Side-chain replacements in a minibinder against a bacterial ester cyclase

The starting design is a 72-residue minibinder that lays two helices across the strands of its target, a bacterial ester cyclase. All structures and effects described here are predicted, and none rests on measurement.

Target sequence: MSSNLEGNKALGRRFFAAIESGNFSVFDEIVTQDYDDHLAGQGRGREALKQYFAGLHSAFADLKLPISAIVAEGDQVAVLNAVRGTHKGDFAGVKATGREINTMAFRLYRIENGHLAEHWEVADFSTLMQQLQG

Starting binder sequence: MSEEEEIFDEMIRQNIKIIKLLLKLFESEGSKSKRFLEFLADVLEEDAKEIKDPKLKKSVKEIIKELRELIK

Predicted starting complex, target first:
């Protein structure tokens, strides 16, 4: 089980790398088809997840999600990551401002048979909105 | 409470559930990452300023206190 914990952290790192690179075909290997995302407004499933991150790349140039901390226990992985980018496209009804974002989010994943299966998030939404509003 | 205030308070209830999941995860691990706890406490503290339901506001303050004690 200890070797599974390092594998689960590696899965988390691979997922974040795929997001940053825009290589969403990796999700077919590492995310369950019926991925259960508890983030409000997020559609359920792997294909909805691809659409969400494609949108994020359209809204923010040079999107980076540096991992600040990552912990695995049992079938879960907890990640604390920064969210960085330049506001270059429409996001949540706000046209591109050219402003840079630099905020943080906590993410919790449940892993099932080597695949990300479930996700919860606590984001620093206050900082994000301040950055977008000026 | 307005509809927007109810949605905000429900978001906070979900964040509390997530924090409780994390605390159970850290109980099974011998060492804890203070950065996770510090971030979550900071976010809750800022969000607590806008909570309208007084029972929820009290619960959030107790959880913040618990998180801060674990950081020490």

On the binder's first helix, Asn15, Ile18, Leu21 and Leu22 cover a hydrophobic patch formed by target Phe106, Leu108, Trp120 and Val122. On the second, Phe36 and Phe39 spread over the surface around target Leu80 and Phe106, while Arg35 hydrogen-bonds to target Ser68. The connecting loop passes target Glu73. Each step alters the parent sequence, meaning the best design so far, and replacements always refer to the binder.

Step 1 introduces L22G+L25V, which, per the model, probably enhances recognition of the target. In the first helix, Gly22 gives up the leucine's contact with target Phe106, and binder Phe26 now reaches that ring. Val25 extends its contacts from target Glu73 to Val71, Ala72 and Gln76. Smaller side chains may let the helix settle more closely, though their contributions cannot be separated. Both are carried forward.

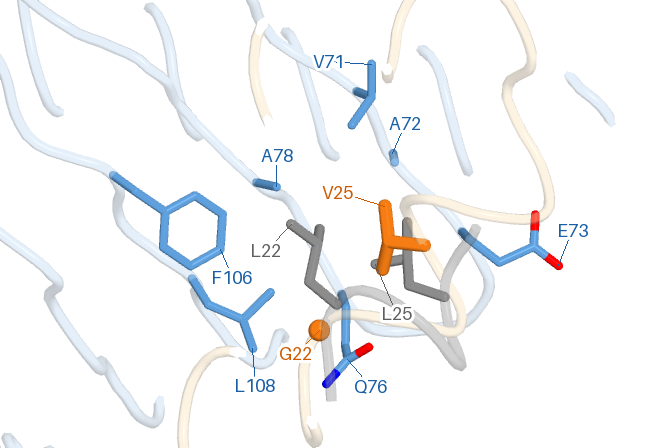
L22G+L25V near target Val71, Glu73 and Phe106, with old side chains gray, new ones orange and target residues blue. Here and below, any dashes link polar atoms that lie close in one sampled model; a bond that most other predictions lack is treated as absent in the text.

Step 2, I18T, is predicted to make a better binder than the parent sequence. Threonine touches the same target residues as isoleucine, Phe106, Trp120 and Val122, so the contacts do not explain the gain. A smaller, more polar side chain may simply fit this first-helix site more comfortably. Thr18 is kept.

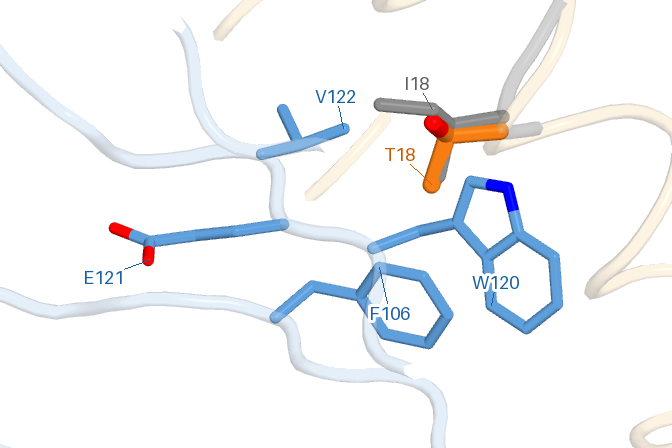
I18T beside target Phe106, Trp120, Glu121 and Val122.

In step 3, modelled binding with N15T+T18M worsens sharply. In the parent sequence, both positions meet target Val122, and Thr18 also meets Phe106 and Trp120. The variant cannot be placed reliably, so crowding by the longer methionine is only a conjecture. Neither replacement is kept.

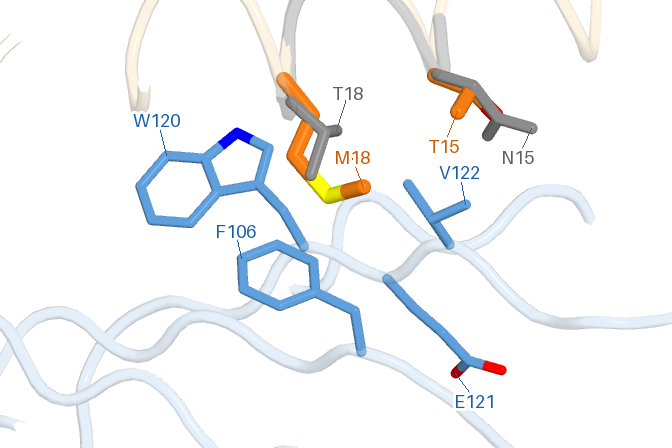
N15T+T18M laid onto the parent's pose, near target Phe106, Trp120 and Val122.

Step 4, V25Y+R35H+E46Y, probably impairs recognition according to the model. Tyr25 retains only Gln76 among the valine's target partners, and His35 loses the arginine's hydrogen bond to the backbone of target Ser68. Tyr46, on the second helix, comes to rest against target Ser126, apparently without making up for those losses. The set is dropped.

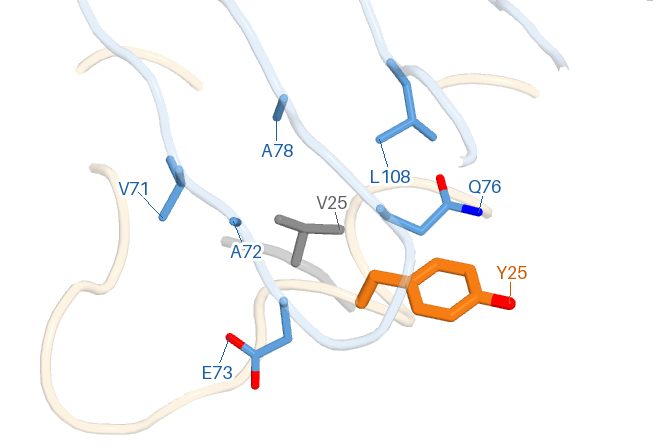
V25Y among target Val71, Ala72, Glu73 and Gln76.

Step 5, T18I+F39L, yields a much poorer predicted binder than the parent sequence and is discarded. No dependable arrangement emerges for the complex. Restoring Ile18 undoes an earlier gain, while leucine may be too small to replace the Phe39 ring, which spans target Leu80, Met104, Ala105, Phe106 and Asp124. Both changes could contribute.

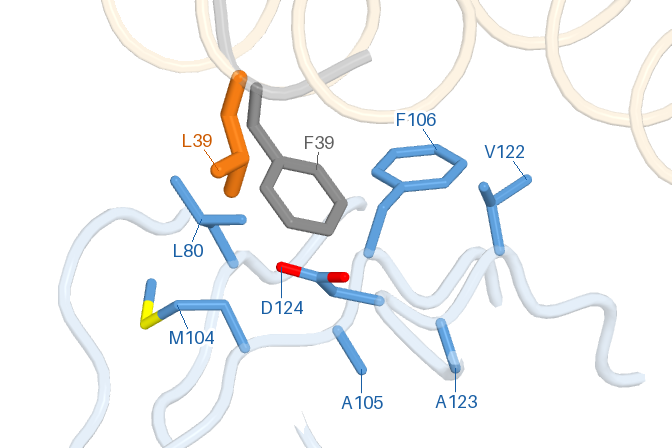
F39L laid onto the parent's pose, near target Leu80, Met104, Phe106 and Asp124.

In step 6, computed binding with N15D+E29K+L40F improves. In the binder's loop, Glu29 had rested on target Val71; Lys29 instead forms a salt bridge with target Glu73 and a hydrogen bond to the Ala72 backbone. Asp15 stays against target Val122, Phe40 keeps target Phe106 but leaves Val122, and binder Asp47 gains a hydrogen bond to target Ser126. Charge complementarity is a plausible reason for the improvement, although the lysine is not tested alone. All three replacements enter the parent sequence.

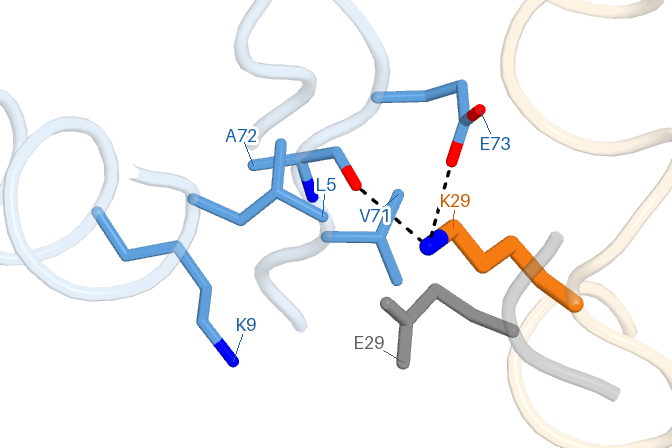
E29K beside target Val71, Ala72 and Glu73.

Step 7, S28K+K29L+F36K, probably impairs recognition severely, per the model. The binder shifts, with Lys28 and Leu29 both lying against target Val71, and the loop's salt bridge and hydrogen bond disappear. Phe36 had covered target Ala69, Val71, Ala78, Val79, Leu80 and Phe106, whereas Lys36 reaches only Ser68 and Leu80. A charged side chain seems ill suited to that nonpolar surface. Binder Arg35 also loses its hydrogen bonds, and the variant is set aside.

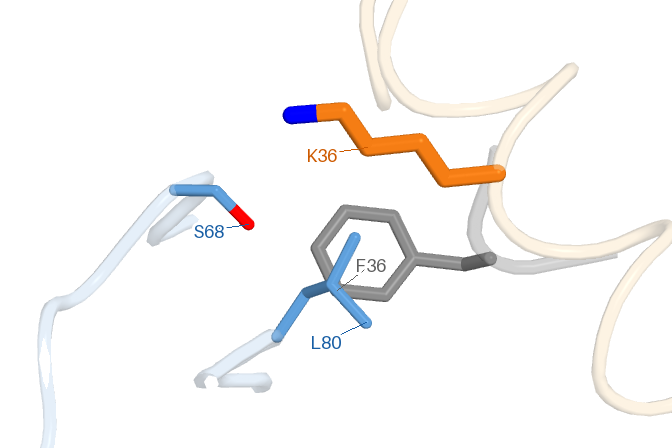
F36K near target Ser68 and Leu80, with the old binder laid onto the new pose.

Step 8, G22P+K29N+F39R, is expected to make a far poorer binder than the parent sequence and is not retained. Its position on the target is uncertain, leaving only chemical inference. Proline may distort the first helix, Asn29 cannot form a salt bridge with target Glu73, and Arg39 brings charge to the largely hydrophobic site around target Leu80 and Met104.

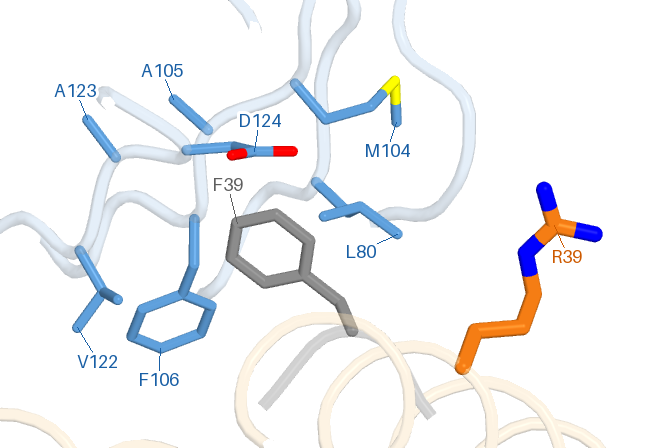
F39R laid onto the parent's pose, near target Leu80, Met104 and Asp124.

In step 9, predicted binding with E3P+L21K holds about level. Binder position 3 makes no lasting contact as either residue. Lys21 preserves the leucine's contact with target Trp120 and adds Leu108, perhaps because its hydrocarbon stem can stand in for leucine. With no clear gain, the parent sequence stays.

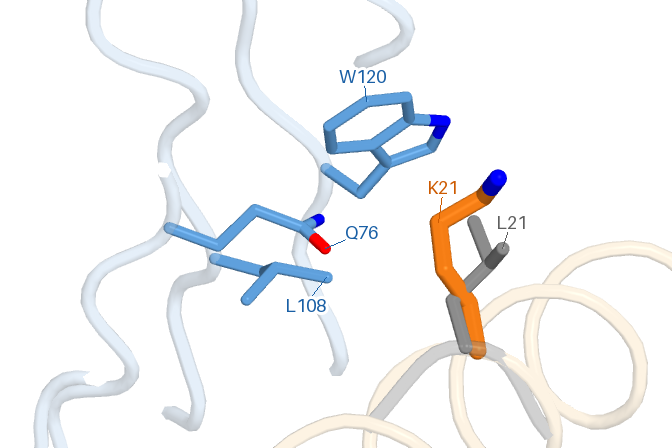
L21K beside target Gln76, Leu108 and Trp120.

For step 10, T18I+V25I+F36L, the model indicates that recognition is probably much impaired. Ile18 loses the threonine's contact with target Glu121, Ile25 remains on target Gln76, and Leu36 keeps only target Leu80 and Phe106 from the ring's broad footprint. Binder Lys29 also loses its hydrogen bond to the target backbone. Reduced hydrophobic coverage may compound the cost of restoring Ile18, and nothing is carried forward.

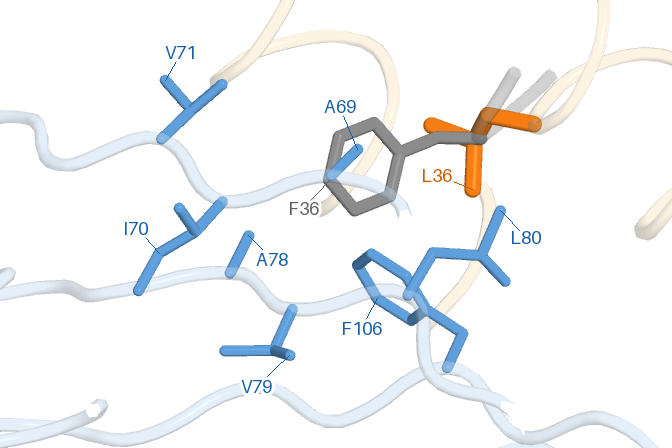
F36L against target Ala69, Val71, Leu80 and Phe106.

Step 11, F26Y, makes a poorer predicted binder relative to the parent sequence. Phe26, on the first helix, nestles against target Val71, Ala78 and Phe106, but Tyr26 keeps no stable contact. The residues differ only by a hydroxyl, which suggests that this nonpolar site lacks the room or the hydrogen-bonding partner it needs. Phe26 stays.

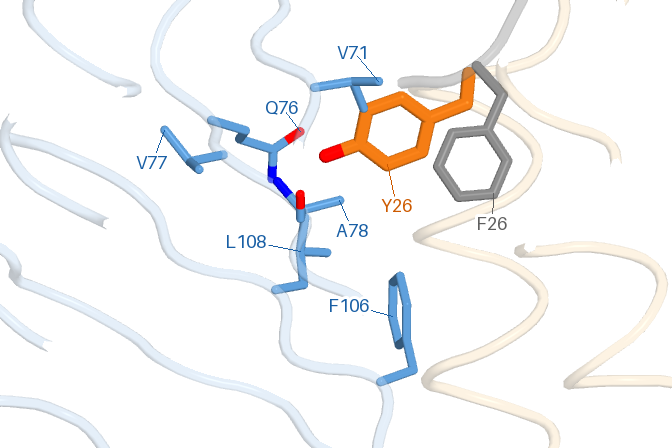
F26Y near target Val71, Ala78 and Phe106.

In step 12, modelled binding with K32L+F36L+E46D worsens greatly. The original Lys32 and Glu46 of the second helix only graze the target, and their replacements add nothing. Leu36 again reaches just target Leu80 and Phe106, while binder Lys29 again loses its hydrogen bond and Phe39 its contact with target Asp124. The repetition implicates the missing ring without isolating it. The variant is dropped.

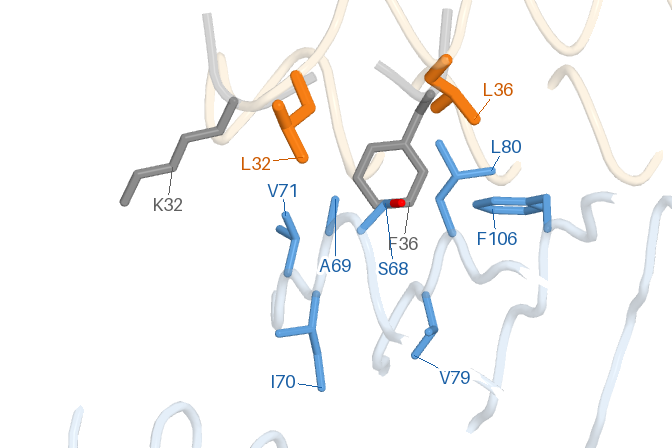
K32L+F36L near target Ala69, Val71, Leu80 and Phe106.

Step 13, K32E+F40M+E46R, probably leaves recognition intact, per the model. Glu32 makes fuller contact with target Val71, Met40 takes the phenylalanine's place against target Phe106, and Arg46 trades glancing contacts for a salt bridge with target Asp124. That bridge brings no evident net benefit, possibly because it is exposed to water or offset by the other replacements. The parent sequence is retained.

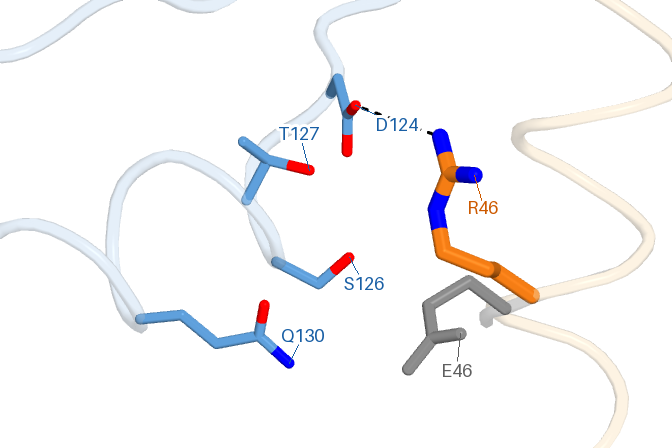
E46R beside target Asp124, Ser126 and Gln130.

Step 14, D15V+K32V+R35D, is computed to give a much poorer binder than the parent sequence and is rejected. Val15 still meets target Val122, and Val32 loses only a light touch on target Val71. Asp35, however, forfeits the hydrogen bonds to target Ser68 and merely brushes Leu80. Aspartate is short and lacks arginine's hydrogen-bond donors, which may account for part of the loss.

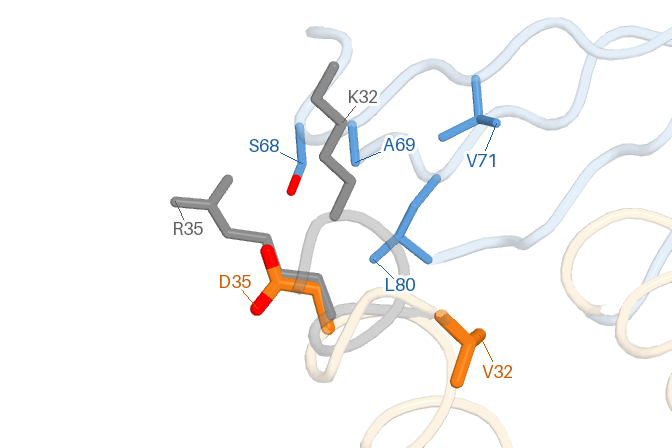
K32V+R35D near target Ser68, Val71 and Leu80.

In step 15, predicted binding with F36A+A48V worsens. Binder position 48 has no persistent target contact before or after, while Ala36 reduces the ring's extensive packing to a faint contact with target Leu80. The hydrogen bond from binder Asp47 to target Ser126 also goes. Uncovering the hydrophobic surface is the likelier cause, and neither replacement is kept.

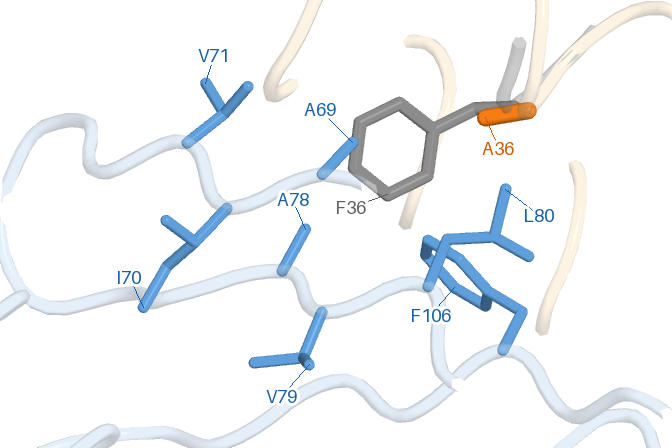
F36A facing target Ala69, Val71, Leu80 and Phe106.

Step 16, D15E+F26M+F36Y, probably impairs recognition in the model. Glu15 and Met26 preserve their predecessors' target partners, but Tyr36 only skims target Leu80, and binder Asp47 again loses its hydrogen bond. As with Tyr26, a hydroxyl may be hard to accommodate on this nonpolar surface, though here the replacement is not isolated. The parent sequence stands.

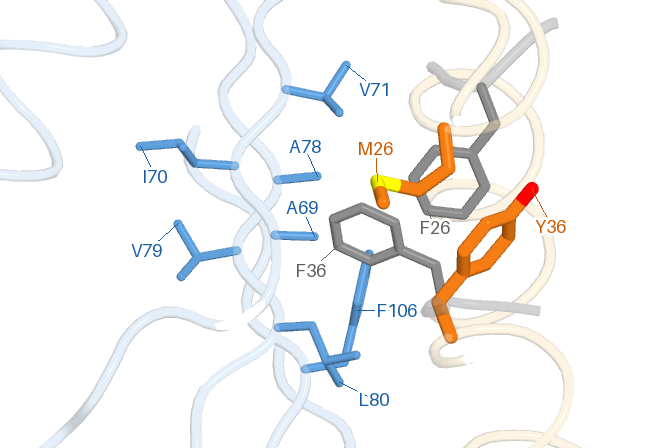
F26M+F36Y near target Val71, Ala78, Leu80 and Phe106.

The best design overall is the one from step 6, carrying N15D+I18T+L22G+L25V+E29K+L40F. It is predicted to bind far better than the starting design, with a confidently modelled interface.

Final binder sequence: MSEEEEIFDEMIRQDIKTIKLGLKVFESKGSKSKRFLEFFADVLEEDAKEIKDPKLKKSVKEIIKELRELIK

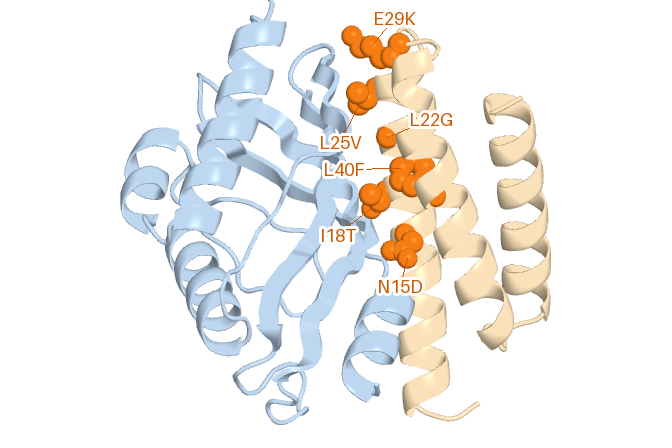
The final complex, with the target pale blue, the binder pale orange and side chains that differ from the start as orange spheres.

The predictions favor a binder that covers the target's hydrophobic strands, around Val71, Ala78, Leu80 and Phe106, with phenylalanines at positions 26, 36 and 39. They also favor compact residues on the first helix: threonine at 18, supported by a single replacement, and glycine at 22 with valine at 25, supported as a pair. Around this core, the preferred design has a positive Lys29 facing target Glu73, a long hydrogen-bond donor, Arg35, reaching target Ser68, and Asp47 bonding to target Ser126.

Binder positions 21, 32, 40 and 46 appear more permissive. The predictions argue against tyrosine at 26 and isoleucine at 18. On the less direct evidence of combined replacements, they also discourage smaller or charged residues at 36 and 39, tyrosine at 36, and giving up the polar contacts at 29 and 35.